# Refining a minibinder against a FeoA-like protein

The target was a ferrous iron transporter FeoA-like domain-containing protein from Eubacteriales.

Target sequence: MNPSSLNSLRVGQSARVSHIEAEPAMRRRLLDIGLIPGTRVTCTAVSPAGDPAAYLIRGAVIALRGRDAGGVYLGDALWD

Starting binder sequence: SNLYEEFEEFKDYDKELIEFLVEWLKEEAGGKVTVEQIKEVIKEALEYLKQGDYEGFFKVFEEFIKEAQ

Structure prediction before any mutation:
């Protein structure tokens, strides 16, 4: 099953951002992080508690809570 | 917020990452920890990040939060 939102991306998986569905303030934060349509994102780790998770975006590591990552929708899976 | 002034020692790291870590640690550990304790745990965790050890990075924070609770 292909991941549909960022919080479903497993460690080591990559995908491209499709769009964001979030309240205006959260949407702005997600865009400032670099999660704009077409951007490649890779999940690098998940906290032992299962939340938050870390992601690699254009060489920078960022972290998000699952509820915030859930508003970042992904396109089709990228090739390995 | 005064993140820029209190956490300037982390200016070479991505601002969004440092802001997330500070907010996360304040939320999870709350009034049980000081700003200095937060700075020290971030400094420790970032050594793991420099090595590409993302799991170790999170483990430092989880132990800190567990001990604060």
């Amino acid at each position: 099953m292909n991941p549909s939102s960022l919080n479903s991306l497993r460690v080591g998986q990559s995908a491209r951002v499709s769009h964001i569905e979030a309240e205006p303030a959260m949407r702005r934060r997600l865009l400032d992080i670099g999660l704009i349509p077409g951007t490649r994102v890779t999940c690098t780790a998940v906290s032992p508690a299962g939340d938050p998770a870390a992601y690699l975006i254009r060489g920078a590591v960022i972290a998000l809570r699952g509820r915030d990552a859930g508003g970042v929708y992904l396109g089709d899976a990228l090739w390995d | 917020s005064n993140l820029y002034e209190e956490f300037e020692e982390f200016k070479d790291y991505d601002k969004e990452l440092i802001e997330f870590l500070v907010e996360w640690l304040k939320e999870e550990a709350g009034g049980k920890v000081t700003v200095e304790q937060i700075k020290e745990v971030i400094k420790e965790a970032l050594e793991y990040l420099k090595q590409g050890d993302y799991e170790g990075f999170f483990k430092v924070f989880e132990e800190f939060i567990k001990e604060a609770q």

All structures and binding effects below were computed, so they are plausible predictions rather than measurements.

## Trial 1: D14N

Binder D14, in a loop, only grazed target A60 and I62. The D14N variant was predicted to bind more strongly than the starting design and became the running best.

N14 made the same faint contacts, so these did not explain the gain. Removing a charge beside nonpolar target residues may have lowered the cost of shedding water.

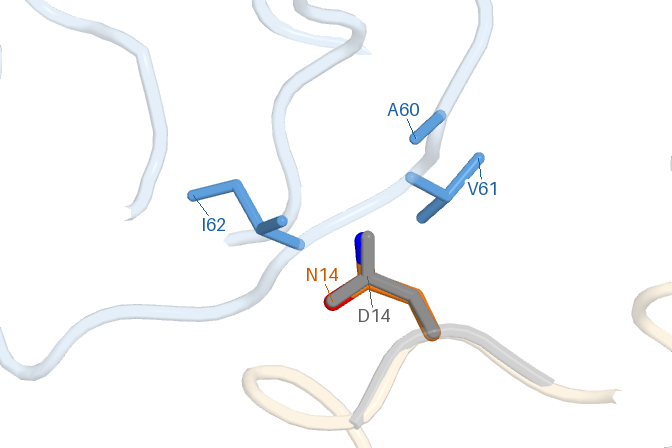
D14N with target A60, V61 and I62, showing the old side chain in gray, the new one in orange and target residues in blue. Dashes in these pictures mark polar contacts in a single prediction; only those that persist from model to model count as bonds in the text.

## Trial 2: L17Y, F20L and Y54I

In binder helix 2, L17 rested on target I62, and F20 on target P52, A63, L64 and R65. Y54, in helix 4, touched target T44. The variant's modelled binding was weaker than that of the running best, and it was discarded.

Y17 added a hydrogen bond to the target backbone at A63, but L20 shifted to target M26 and R29, I54 made only glancing contact, and binder E28 lost its salt bridge to target R65. The new contacts apparently could not offset those lost.

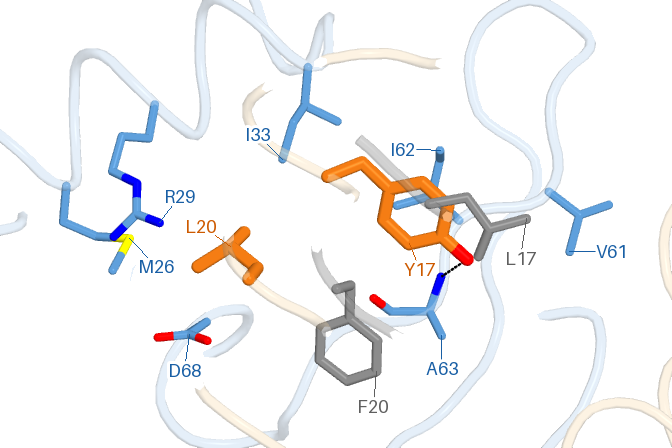
F20L and L17Y with target residues including M26, R29, I62 and A63.

## Trial 3: D12G, E16Y and E63K

Binder E16, in helix 2, lay against target I33 and close to the like charge of target D32. Neither loop residue D12 nor E63 in helix 4 steadily touched the target. With these substitutions, predicted binding rose, and all three were carried forward.

Y16 packed against target D32 and I33, while G12 and K63 stayed out of contact. Relief of charge repulsion was a plausible cause, although E16Y was never tested alone.

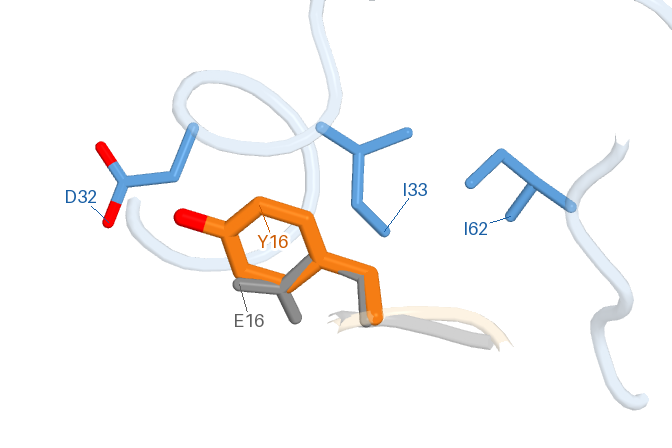
E16Y with target D32, I33 and I62.

## Trial 4: K26I

Binder K26 sat in helix 2 with no lasting target contact. Introducing K26I left predicted affinity about the same, and the substitution was not kept.

I26 did not engage the target either, which probably explained why exchanging a charge for a hydrophobic group mattered so little.

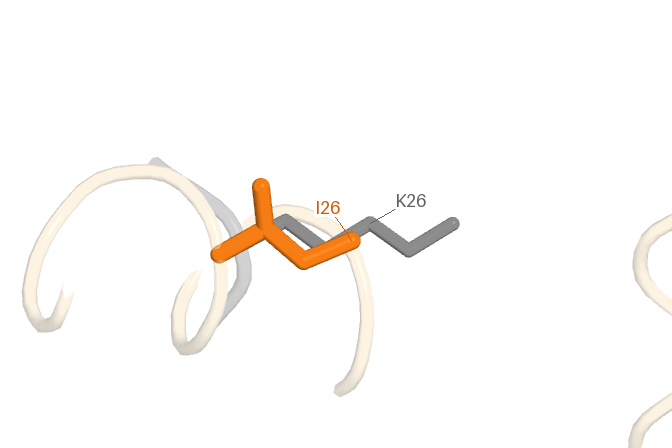
K26I, with no target residue near enough to show.

## Trial 5: E28W and F58E

Binder E28, in helix 2, formed a salt bridge with target R65. F58, in helix 4, nestled among target A45, V46, S47, P52, A53 and A54. Computed binding went down sharply, and the running best stood.

The variant could not be placed reliably on the target, so its contacts were unknown. Burying glutamate in a largely nonpolar patch would probably be costly, and tryptophan could not replace the salt bridge.

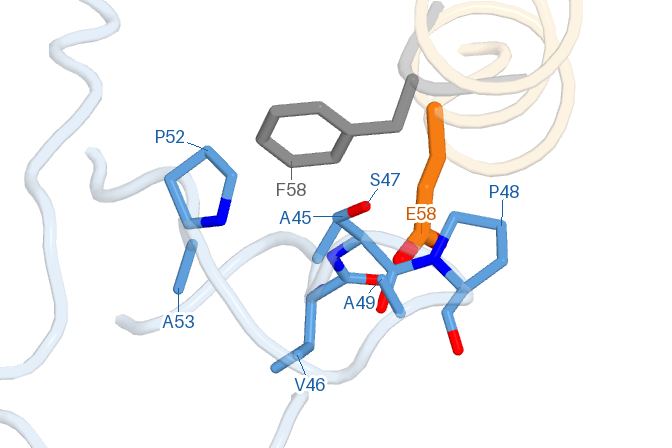
F58E, overlaid on the earlier design's pose, with target residues including A45, V46, P52 and A53.

## Trial 6: E23H, E28R and E55Y

In binder helix 2, E23 and E28 formed salt bridges with target R29 and R65, respectively. E55, in helix 4, brushed target A45. This variant was expected to bind less strongly than the running best and was set aside.

H23 and R28 held no steady contacts, and binder L17 lost its contact with target I62. Y55 reached target P48, but that seemingly could not compensate for removing acidic partners of the target's arginines.

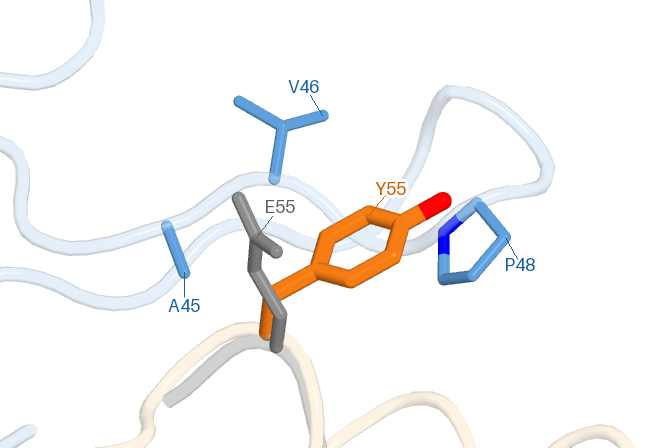
E55Y with target A45, V46 and P48.

## Trial 7: N14F, L17I and E23Y

In the running best, loop residue N14 lay against target A60, L17 touched target I62, and E23 paired with target R29. The variant's predicted binding was far weaker, and none of the substitutions was kept.

No dependable binding arrangement emerged to explain the loss. Possible causes included the missing charge at position 23, extra bulk in the loop and a beta-branched side chain in helix 2.

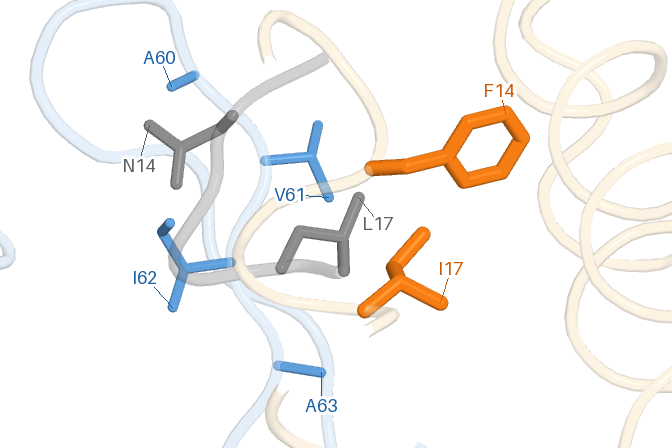
L17I and N14F, overlaid on the earlier design's pose, with target A60, V61, I62 and A63.

## Trial 8: Y16M, F20V and E62D

Binder Y16 touched target D32 and I33, and F20 covered target P52, A63, L64 and R65. E62, in helix 4, hydrogen-bonded to target S47 and touched target P48. Given these substitutions, modelled binding dropped, leaving the running best unchanged.

M16 spread across target R29, I33, I62 and L64. However, V20 lost target P52, D62 lost the hydrogen bond, and binder E23 parted from target R29. The shorter side chains at 20 and 62 may have lacked the necessary reach.

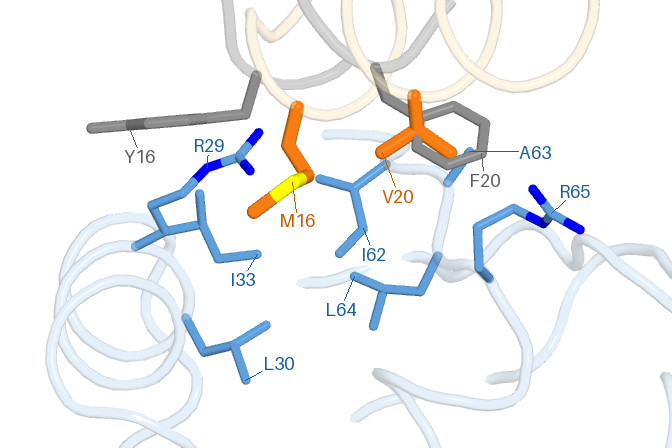
F20V and Y16M with target residues including R29, I33, I62 and L64.

## Trial 9: Y16R and E23Q

Along binder helix 2, Y16 lay on target D32 and I33, while E23 paired with target R29. Introducing Y16R and E23Q greatly lowered predicted affinity, and both were discarded.

R16 formed a salt bridge with target D32 but also approached the positive charge of target R29, which Q23 no longer engaged. This suggested that a new charge must suit all its neighbors, since attraction to one can bring repulsion from another.

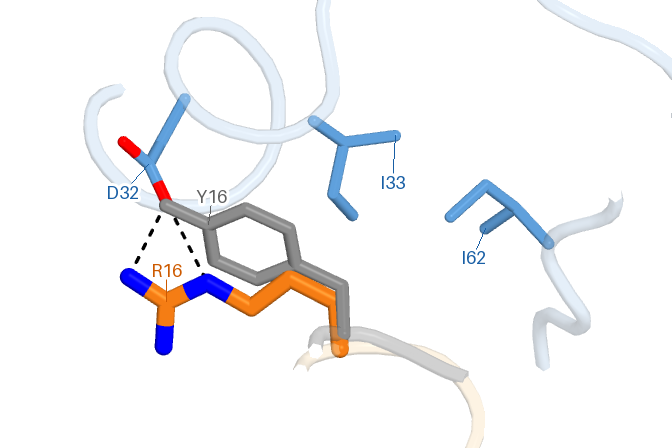
Y16R with target D32, I33 and I62.

## Trial 10: F20I and W24Y

Binder F20 and W24, a turn apart in helix 2, both touched target P52, with F20 also covering target A63, L64 and R65. Computed binding went down steeply, so the running best was retained.

Y24 kept target P52 and added R65, but I20 held only target L64. Losing the broad face of phenylalanine was a likely cause, though the smaller ring at 24 could have contributed.

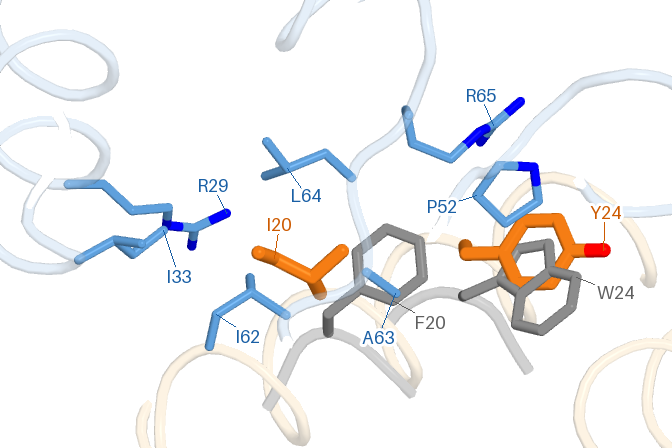
F20I and W24Y with target residues including P52, A63, L64 and R65.

## Trial 11: Y16R and F58S

Binder Y16 rested on target D32 and I33, and F58 filled the patch around target V46 and P52. The variant was predicted to bind far less strongly than the running best and was dropped.

The binder settled in a different pose, with R16 forming a salt bridge to target E21, and S58 touching target I36 and hydrogen-bonding to the target backbone at P37. The move suggested that the original interface was poorly anchored without the two rings.

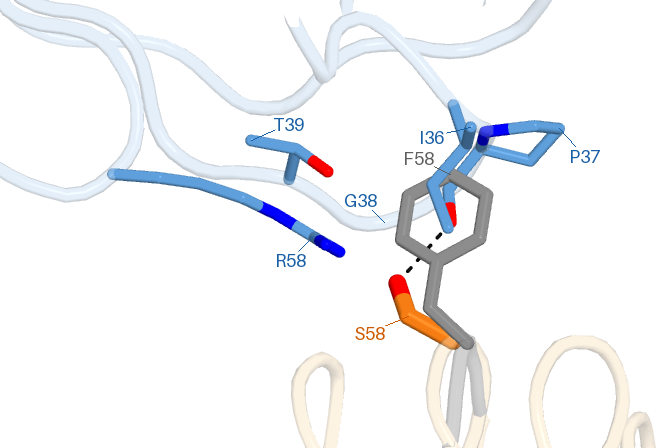
F58S, with the old binder overlaid on the new pose, near target residues including I36 and P37.

## Trial 12: E28D and L49F

Binder E28 paired with target R65, while L49, in helix 3, leaned on target V61. The variant's modelled binding was stronger, and it became the running best.

D28 kept the salt bridge and F49 stayed on target V61. Elsewhere, binder W24, Y54 and F58 gained contacts with target R65, V61 and A63, respectively. The shorter acid and larger hydrophobic group may together have seated the helices more snugly.

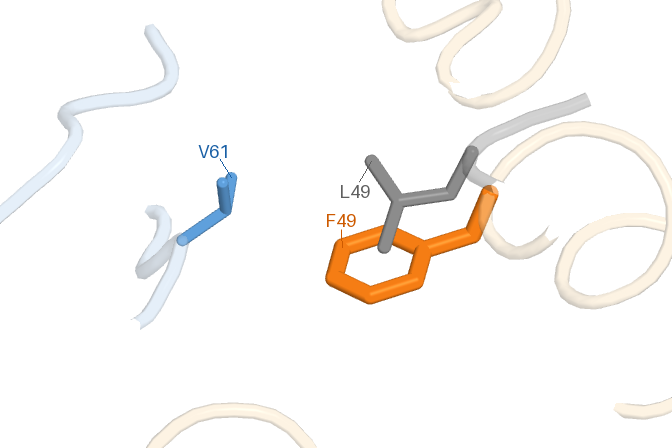
L49F with target V61.

## Trial 13: I42F and G56K

Neither binder I42, in helix 3, nor G56, in helix 4, consistently touched the target. With these substitutions, predicted binding fell, and neither was kept.

F42 and K56 remained out of contact, and binder Y16 even gained a hydrogen bond to target D32, so the contacts did not explain the decline. The larger side chains might have disturbed packing between the binder's own helices.

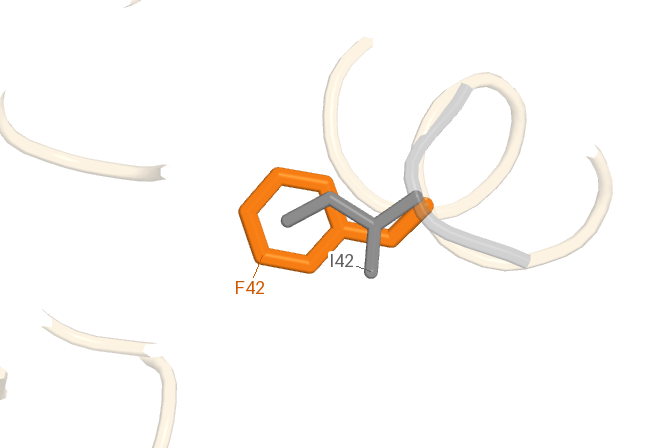
I42F, with no target residue close enough to appear.

## Trial 14: E23L and F49M

Binder E23 formed a salt bridge with target R29, and F49 lay against target V61. Introducing E23L and F49M sharply lowered computed affinity, and the running best stood.

L23 made no stable contact. M49 still touched target V61, but binder F58 lost target A63. As in every earlier replacement of E23, losing the acid plausibly hurt, although the accompanying substitution prevented a firm attribution.

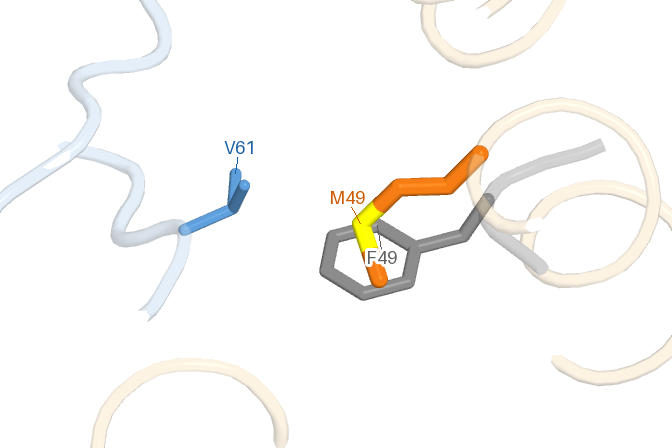
F49M with target V61.

## Trial 15: L17N, F20M and F49V

Binder L17 now only skimmed target V61, I62 and A63. F20 covered target P52, A63, L64 and R65, and F49 touched target V61. Predicted binding went down, and the variant was set aside.

N17 met target I33 and I62, M20 shifted toward target R29, I33 and I62, and V49 kept target V61. Binder Y13 gained contacts with target A60 and V61, but binder Y16, E19 and W24 lost theirs with target I33, R29 and R65, respectively. The rearranged interface was presumably a poorer fit.

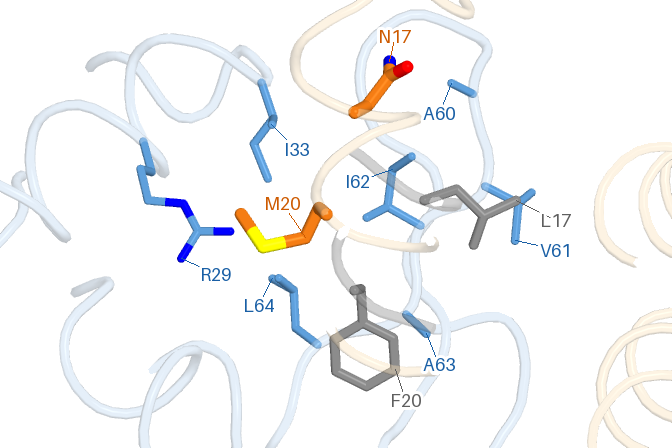
F20M and L17N with target residues including R29, I33, I62 and L64.

## Trial 16: E8P and D28E

Binder E8 lay in a loop without steady target contact, while D28 paired with target R65. The variant was expected to bind about as strongly as the running best and did not replace it.

P8 stayed out of contact and E28 kept the salt bridge, though binder E62 lost a hydrogen bond to the target backbone at A49. Either acid seemed adequate at 28, hinting that L49F mattered more in trial 12, although E8P clouded that comparison.

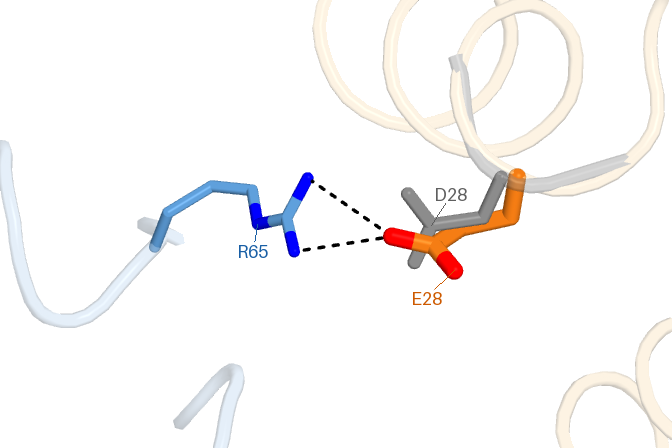
D28E with target R65.

## Trial 17: F20I, Y54Q and F58I

Binder F20 covered the surface around target L64, Y54 touched target T44 and V61, and F58 occupied the patch around target V46 and P52. The variant's modelled binding was far weaker than that of the running best, and it was discarded.

Its position on the target was too uncertain to assign contacts. Removing these aromatic rings together probably stripped away much of the interface's hydrophobic core.

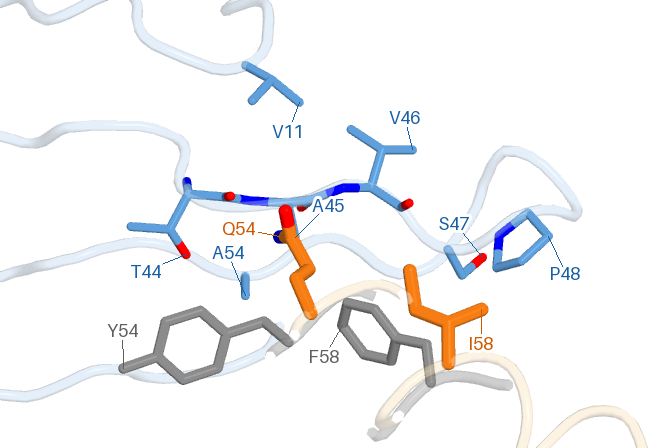
F58I and Y54Q, overlaid on the earlier design's pose, with target residues including T44, A45, V46 and A54.

## What the predictions favored

The best design came from trial 12 and carried D12G, D14N, E16Y, E28D, L49F and E63K. It was predicted to bind far more strongly than the starting design, with a confidently modelled interface.

Final binder sequence: SNLYEEFEEFKGYNKYLIEFLVEWLKEDAGGKVTVEQIKEVIKEALEYFKQGDYEGFFKVFEKFIKEAQ

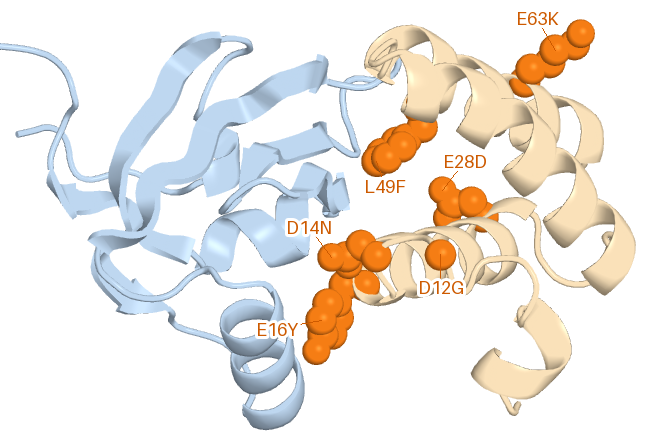
The final complex, with the target in pale blue, the binder in pale orange and side chains changed from the start as orange spheres.

The predictions favored an aromatic core: binder F20 against target P52 and A63 to R65, and binder F58 in the patch around target V46. Binder W24, F49 and Y54 extended that surface. Around it, they favored acids at binder 19 and 23 for target R29, at 27 and 28 for target R65, and at 62 for hydrogen bonds to target S47 and A49. Neutral side chains suited binder 14 and 16, specifically asparagine and tyrosine.

Most substitutions were tested in groups, so these preferences remained inferences. The predictions argued against removing the rings at binder 20 and 58, giving up the acids at 23 and 28, placing either charge at 16, or adding bulk at 42 and 56 together.